Student: The target is an Asp23/Gls24 family envelope stress response protein from Tissierellia.

Target sequence: MNKNKFENGSIKISNDIFYMITAMATIEVEGVKSIVGVPSDAEKINAKNSKKGIEINFLESGIEISVKVSVEYGQKLEEIVKKIQENIKLKVEVMTSIKVLGVNICIESVEK

Starting antibody Fv, each chain numbered sequentially: VH: EVQLQQSGPELVKPGASVKVSCKASGYTFRDFDIYWVKQNHGESLEWIAYISTYTGKSFYNQKFQGKATVTLDKSSSTAFMHLNSLTSEDSAVYYCARGFLFLDFWGQGTLVTVSA VL: QAVVTQESALTTSPGETVTLTCRSSTGAVTELNLANWVQEKPDHLFSGLIGVLNERVPGVPARFSGSLTGDKAVLTITGAQTEDEAIYFCALFIGKDWVFGGGTKLTVL

This is the structural model for those sequences.
């Protein structure tokens, strides 16, 4: 699956780094409260729990990323979503050189 | 070439504040975050904080909450760290470093000496 | 609170292979700890050596390599040179924090 796109230096371990990059880039955006299912204790963040609120599809020409987030009340939702999408794309592409084909953000809840 | 140029040494009295600058050049500033690190007398290193150069959001080591404040001036590609209420325990060399989940290029360090 | 442990000092000779280790008090070091290796040369000259997924920072000599071996992160210098005499820090991402080891002073005689 991912092996065909990363065969010369990629193994299944490198896929876990995409989840970590995505999580960190998401929480950098003002107004994001949390990523659904991702614990605040990074010792507990792993491939299993990061998949709870982060889904990554590895395709022939790049990757598609989906993130479920909880946001703070009173935020302009369109603006926060756009910033999350832009920061994820920027950080993933800069760090891995893998093209991000799209980033989908689902706002699961709005919290005080 | 990537360069992080820090402001010069500071000699201050207890209770004072200092603001350390870190001017980045040789790369697109918003592509990497800026980390701040303290080097203690025993040469040990402690992470203080980092700031997202894209979003402006900062993250702090709990130990430095209330002690340090990090900010940016995007137009000058410069990061700042403000240290308040200085004591002799704050005497150290302070570094900025560029990264996101890594620290590849470091500033030259800023010596802060707090002396009665 | 996590502690990251490194050898305090090691001595090697030019041409020898030397390994530096980095351990976490919280458990085995994994890829998600994002082990980083940083070199400090005299007069506070810091530079990154090994970053994410054990990738060498551009411009770092090929004799430097990072790996995860057993429960720890490892920096290997294959064919040490006199200019490699320095202090080597590892940093691990543990919880929400970066935690530095105490540094290994490498002497090349």

All structures and binding effects here are computed predictions, not measurements.

The first trial pairs heavy-chain p.Tyr54Asp with light-chain p.Phe93Thr. What happens?

Tutor: Tyr54 hydrogen-bonds to target Glu86 and touches Asn87 and Leu90, while Phe93 rests on target Met20. Replacing both brings a large predicted loss, with no reliable binding pose. Aspartate may repel Glu86, but neither mutation is tested alone.

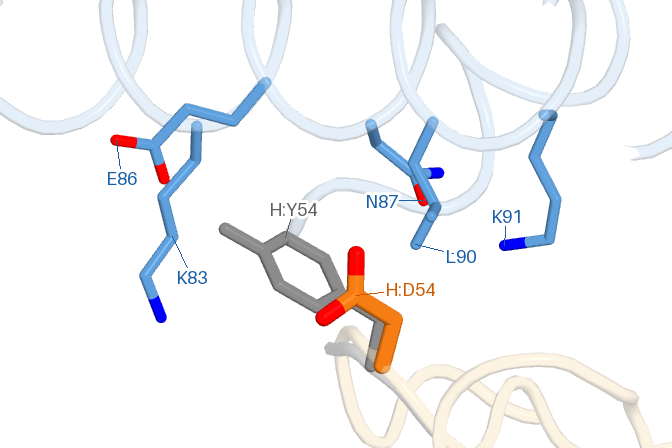
Heavy-chain p.Tyr54Asp is overlaid on the earlier pose near target Glu86, Asn87 and Leu90, with the old side chain gray, the new orange and the target blue. Throughout, dashed lines are the polar contacts of just the one model drawn; a bond that most other predictions lack is treated as absent in the text.

Student: What about heavy-chain p.Asp31Ser/p.Lys57Ile?

Tutor: Asp31 touches target Leu90 and Val94; Lys57 hydrogen-bonds to the target's Ile27 backbone and lies against Glu28. The pair is expected to hurt badly, and the antibody cannot be placed with confidence. Isoleucine's side chain cannot make that bond, which may contribute.

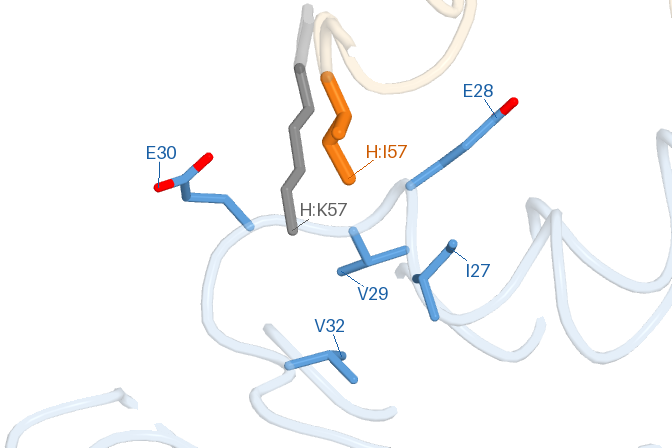
Heavy-chain p.Lys57Ile is overlaid on the earlier pose beside target Ile27 and Glu28.

Student: And heavy-chain p.Phe59Leu/p.Leu101His with light-chain p.Thr26Asp/p.Gly95Glu?

Tutor: Phe59 meets target Glu28, Leu101 meets target Met95, Gly95 grazes target Glu43, and Thr26 has no stable contact. The predicted loss is large, and no dependable pose emerges. Histidine's ring beside methionine, or glutamate beside glutamate, could be responsible.

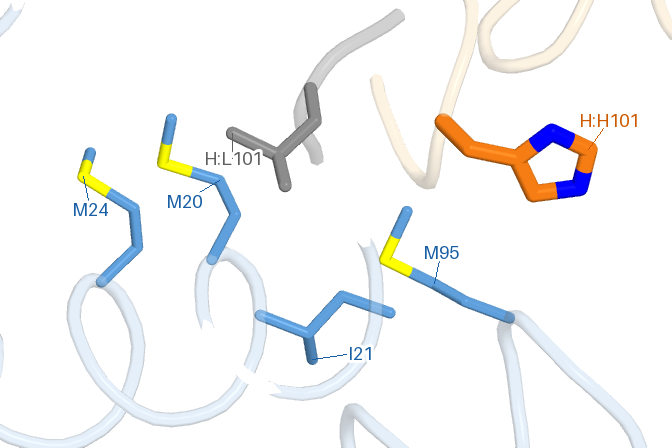
Heavy-chain p.Leu101His is overlaid on the earlier pose near target Ile21 and Met95.

Student: How does heavy-chain p.Asp31Leu fare?

Tutor: This CDR-H1 aspartate sits against target Leu90 and Val94, and replacing it is expected to hurt. Leucine keeps only Leu90, and heavy-chain Ser52 loses its hydrogen bond to target Glu28. Despite the nonpolar neighbours, leucine's shape may fit poorly.

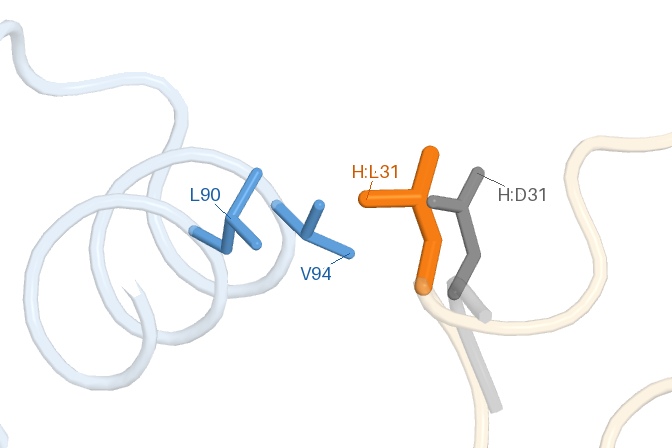
Heavy-chain p.Asp31Leu appears with target Leu90 and Val94.

Student: What does heavy-chain p.Thr55Lys do?

Tutor: Thr55, in CDR-H2, hydrogen-bonds to the target's Glu28 backbone and touches Val29. The result is a predicted loss. Lysine only brushes target Glu30, probably being too long for threonine's close fit.

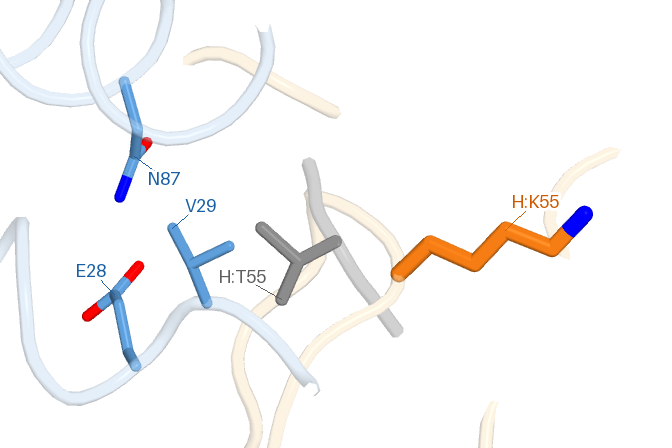
Heavy-chain p.Thr55Lys is shown beside target Glu28 and Val29.

Student: And heavy-chain p.Ser52Ala, in the same loop?

Tutor: Ser52 touches target Glu28 and hydrogen-bonds to it. Alanine gives a predicted gain, making this the current lead. It still touches Glu28, and light-chain Leu34 now reaches target Met20. Perhaps the bond does not repay the cost of stripping water from the hydroxyl.

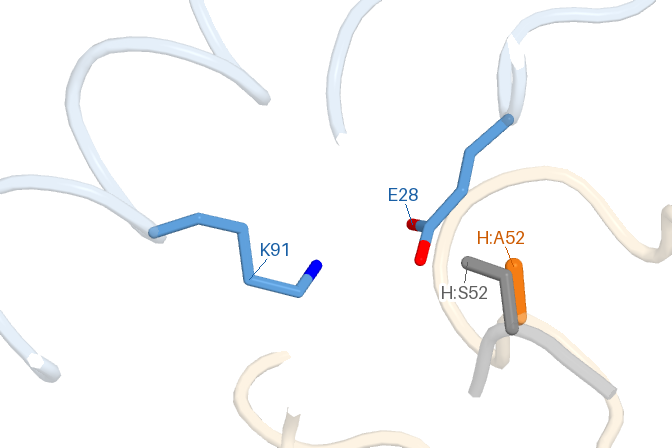
Heavy-chain p.Ser52Ala appears with target Glu28 and Lys91.

Student: From there, what of heavy-chain p.Asp31Asn/p.Lys57Thr/p.Phe59Tyr/p.Phe100Lys?

Tutor: Asp31 touches target Leu90, Lys57 and Phe59 engage target Ile27 and Glu28, and Phe100 nestles among target Met24, Glu28, Lys91 and Met95. A large predicted loss follows. In a different pose, Asn31 and Thr57 lack stable contacts, Tyr59 meets Lys91, and Lys100 skims target Val94. Putting charge in Phe100's largely nonpolar site is a plausible cause, though not isolated.

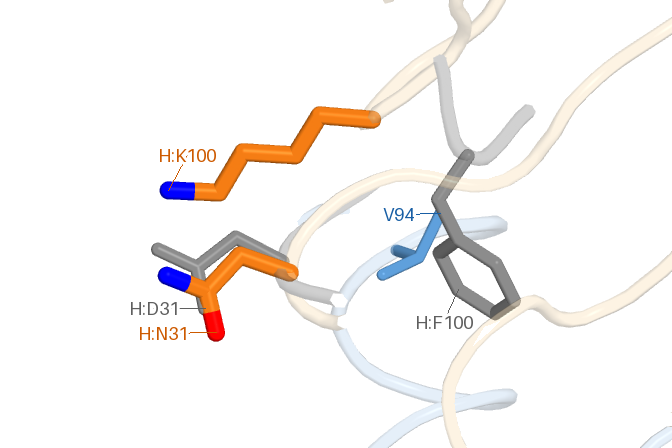
Heavy-chain p.Asp31Asn/p.Phe100Lys appears near target Val94, with the old binder overlaid on the new pose.

Student: How about heavy-chain p.Tyr54Leu with light-chain p.Leu34Phe/p.Val57Phe/p.Asp97Ser?

Tutor: Tyr54 contacts target Lys83, Glu86 and Asn87, and Leu34 contacts target Ile17 and Met20; the other two have no lasting contact. The set is expected to help and becomes the current lead. Leu54 keeps Asn87, Phe34 adds target Met95, and Phe57 and Ser97 remain unengaged. Heavy-chain Arg30 gains a salt bridge to Glu86. That bridge or the fuller nonpolar packing may explain it, but no single mutation can take credit.

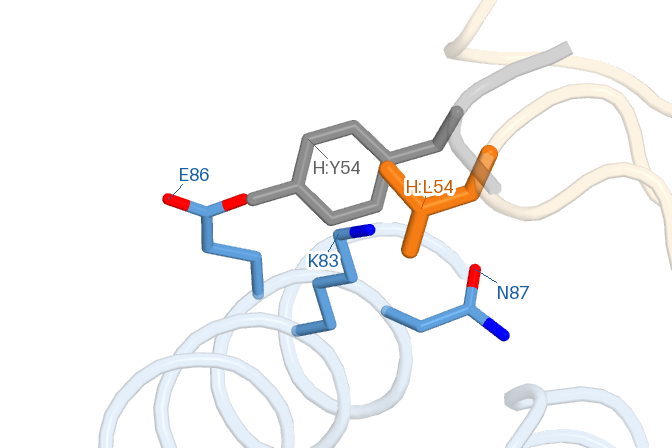
Heavy-chain p.Tyr54Leu is shown with target Lys83, Glu86 and Asn87.

Student: What happens with heavy-chain p.Phe102Lys?

Tutor: This CDR-H3 ring covers target Val94 and Met95. Lysine is expected to hurt. It retains only Met95, and although contacts form elsewhere, its charge probably suits this greasy patch poorly.

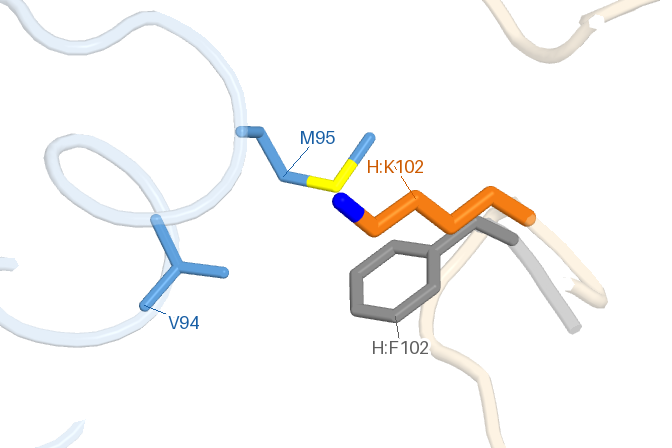
Heavy-chain p.Phe102Lys appears beside target Val94 and Met95.

Student: And heavy-chain p.Thr55Asn?

Tutor: Thr55 still bonds to the target's Glu28 backbone and touches Val29. Predicted binding is essentially unchanged, so the current lead stays. Asparagine keeps Val29 and bonds to the target's Glu30 backbone instead, suggesting that a compact polar residue can substitute where lysine cannot.

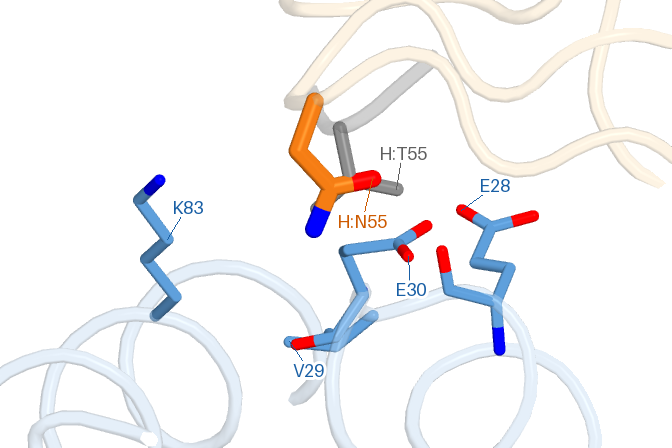
Heavy-chain p.Thr55Asn is drawn with target Glu28, Val29 and Glu30.

Student: What about heavy-chain p.Phe59Gln?

Tutor: Phe59 leans on target Glu28, and the swap gives a predicted loss. Glutamine finds no lasting partner, so the ring's broad, rigid face seems useful.

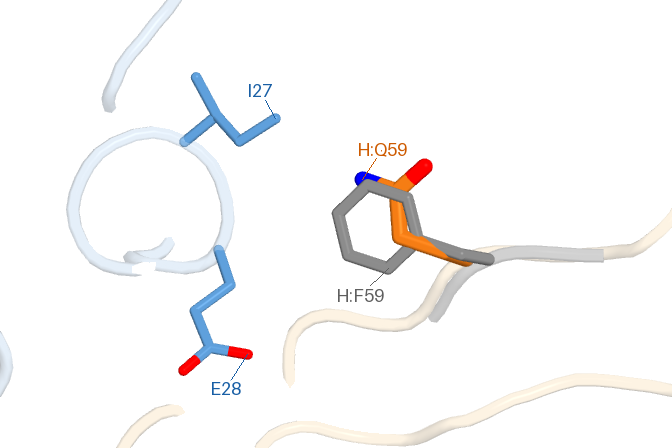
Heavy-chain p.Phe59Gln appears near target Ile27 and Glu28.

Student: And heavy-chain p.Phe59Arg with light-chain p.Phe34Leu?

Tutor: Besides that ring on Glu28, this replaces the one on target Ile17, Met20 and Met95. It is expected to hurt greatly. Arg59 merely grazes target Ile27, forming no salt bridge, and Leu34 scarcely reaches Ile17. Thinner packing at both sites probably adds up.

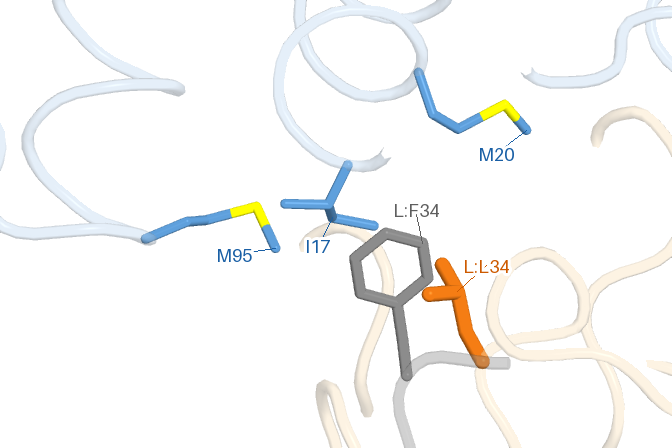
Light-chain p.Phe34Leu is shown with target Ile17, Met20 and Met95.

Student: How does heavy-chain p.Lys57Asn with light-chain p.Gly95Val fare?

Tutor: Lys57 bonds to the target's Ile27 backbone, while Gly95 brushes target Glu43. This is a predicted loss. Asn57 bonds to the target's Glu28 backbone instead, Val95 still only brushes Glu43, and light-chain Glu31 loses its hydrogen bond to target Ser14. Lysine's reach or glycine's flexibility may be missed.

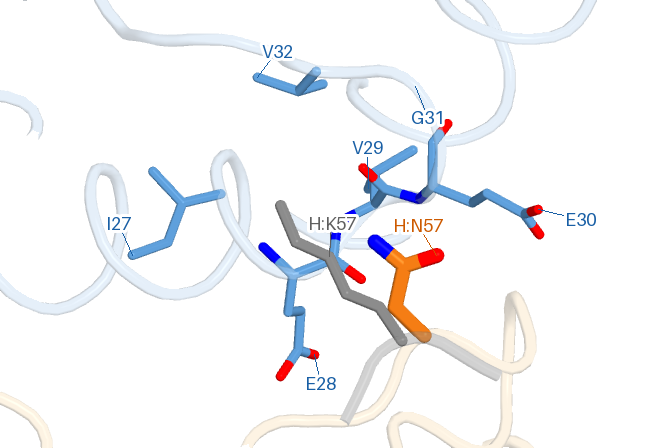
Heavy-chain p.Lys57Asn appears along target Ile27 through Val32.

Student: And heavy-chain p.Phe32Leu/p.Leu101Asn with light-chain p.Ile94Tyr/p.Lys96Val?

Tutor: Phe32 touches target Val94, Leu101 target Ile21 and Met95, and Lys96 target Ala42; Ile94 has no stable contact. The prediction is about level, leaving the current lead in place. Leu32 only skims Val94, Asn101 keeps Met95, Tyr94 is unengaged, and Val96 adds target Met24. Heavy-chain Phe100 loses packing while heavy-chain Tyr50 bonds to target Glu28, so gains and losses may cancel.

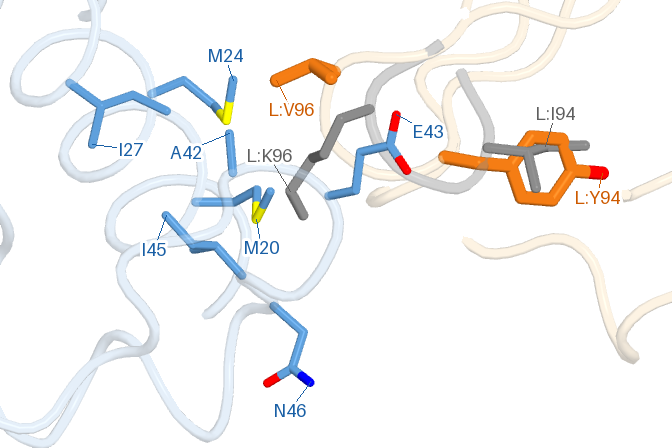
Light-chain p.Ile94Tyr/p.Lys96Val is shown with target Met24, Ala42 and Glu43.

Student: What of heavy-chain p.Leu54Trp with light-chain p.Glu31Leu?

Tutor: Leu54 touches target Asn87; Glu31 bonds to target Ser14 and touches Ile17. Together the mutations are expected to hurt. Trp54 moves onto target Lys83 and Glu86, and Leu31 meets target Ile13 and Ile17. The new packing may not compensate for the lost hydrogen bond.

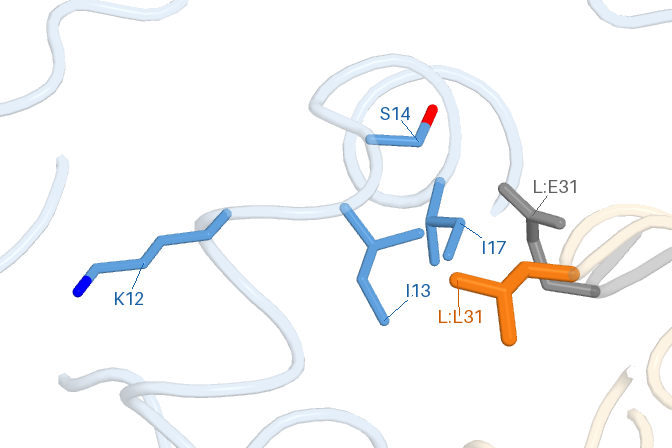
Light-chain p.Glu31Leu appears with target Ile13, Ser14 and Ile17.

Student: How about heavy-chain p.Leu101Val with light-chain p.Glu31Ser?

Tutor: Leu101 lies against target Ile21 and Met95, and Glu31 against target Ser14 and Ile17. The predicted loss is large. The pose shifts, with Val101 on target Met24 and Ser31 on target Met20. Shortening both side chains may loosen the original seating.

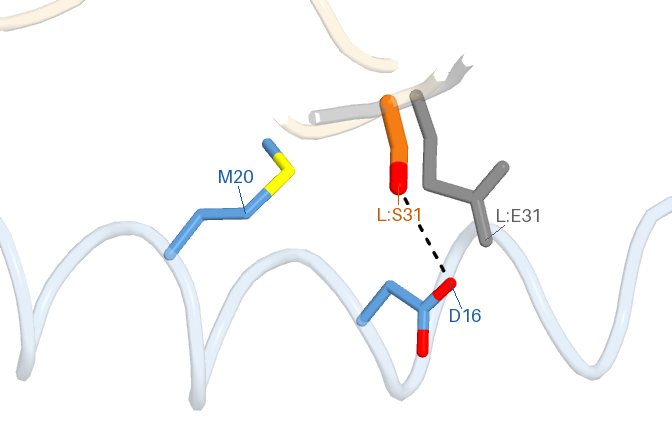
Light-chain p.Glu31Ser appears near target Asp16 and Met20, with the old binder overlaid on the new pose.

Student: What does light-chain p.Ile94Tyr do alone?

Tutor: Ile94, in CDR-L3, has no lasting hold on the target. Tyrosine is expected to help and joins the current lead. It stays unengaged too, but heavy-chain Lys57 gains a bond to the target's Val32 backbone and heavy-chain Phe59 reaches target Ile27. The effect may be indirect; local contacts do not explain it.

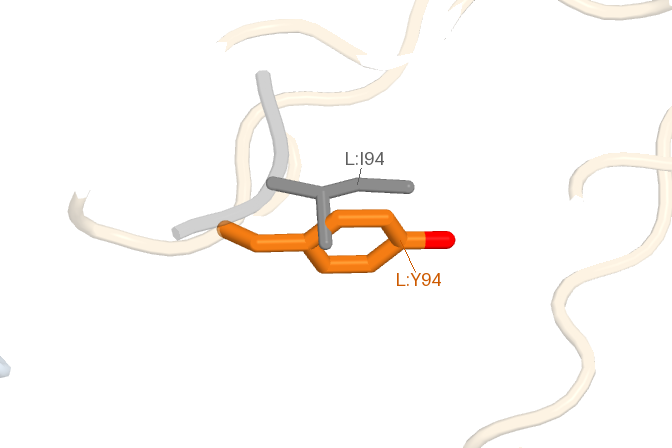
Light-chain p.Ile94Tyr is shown with no target residue near enough to draw.

Student: And light-chain p.Phe34Tyr/p.Phe93Val?

Tutor: Phe34 covers target Ile17, Met20 and Met95, and Phe93 touches target Met24. The pair brings a predicted gain and enters the current lead. Tyr34 keeps Ile17 and Met20, Val93 has no stable contact, and heavy-chain Asp33 gains a salt bridge to target Lys91. The antibody may settle more favorably, though neither mutation is isolated.

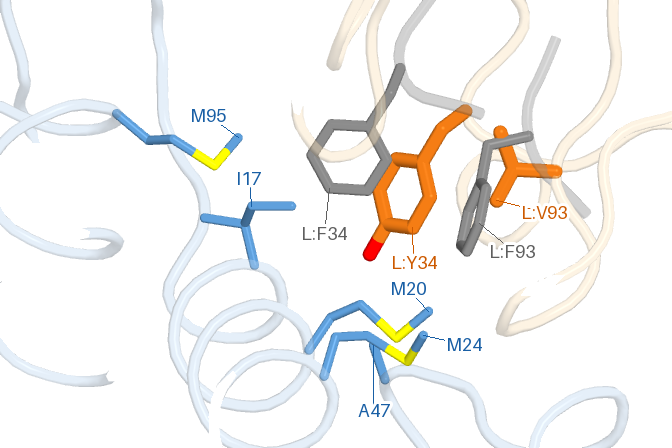
Light-chain p.Phe34Tyr/p.Phe93Val appears with target Ile17, Met20, Met24 and Met95.

Student: Which design is best overall?

Tutor: That one, with a confidently modelled interface and a large predicted gain over the start. It carries heavy-chain p.Ser52Ala/p.Tyr54Leu and light-chain p.Leu34Tyr/p.Val57Phe/p.Phe93Val/p.Ile94Tyr/p.Asp97Ser.

Final sequence: VH: EVQLQQSGPELVKPGASVKVSCKASGYTFRDFDIYWVKQNHGESLEWIAYIATLTGKSFYNQKFQGKATVTLDKSSSTAFMHLNSLTSEDSAVYYCARGFLFLDFWGQGTLVTVSA VL: QAVVTQESALTTSPGETVTLTCRSSTGAVTELNYANWVQEKPDHLFSGLIGVLNERFPGVPARFSGSLTGDKAVLTITGAQTEDEAIYFCALVYGKSWVFGGGTKLTVL

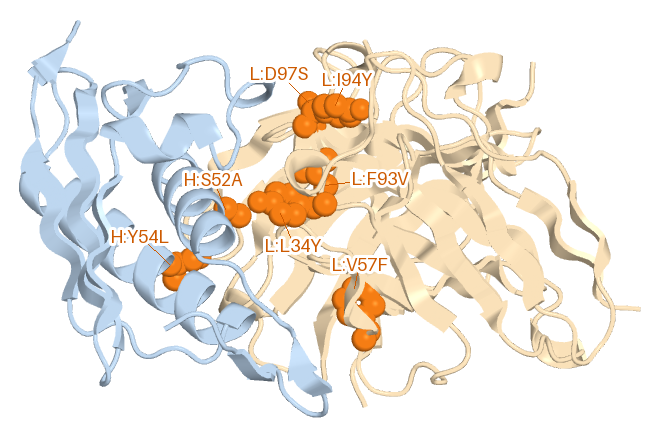
The final complex shows the target pale blue and the binder pale orange, with side chains that differ from the start as orange spheres.

Student: What does this target want from a binder?

Tutor: The predictions favor aromatic and nonpolar cover for target Ile17, Met20, Ile21, Met24 and Met95, supplied by heavy-chain Phe100, Leu101 and Phe102 and a ring at light-chain 34. Around target Glu28, they favor a heavy chain with alanine at 52, a compact hydrogen-bonding residue at 55, lysine at 57 and phenylalanine at 59. Heavy-chain Arg30 and Asp33 add salt bridges to target Glu86 and Lys91, and light-chain Tyr94 seems to help indirectly. The predictions argue against charge on the nonpolar patch and, in the heavy chain, against leucine at 31, lysine at 55 and flexible polar residues at 59.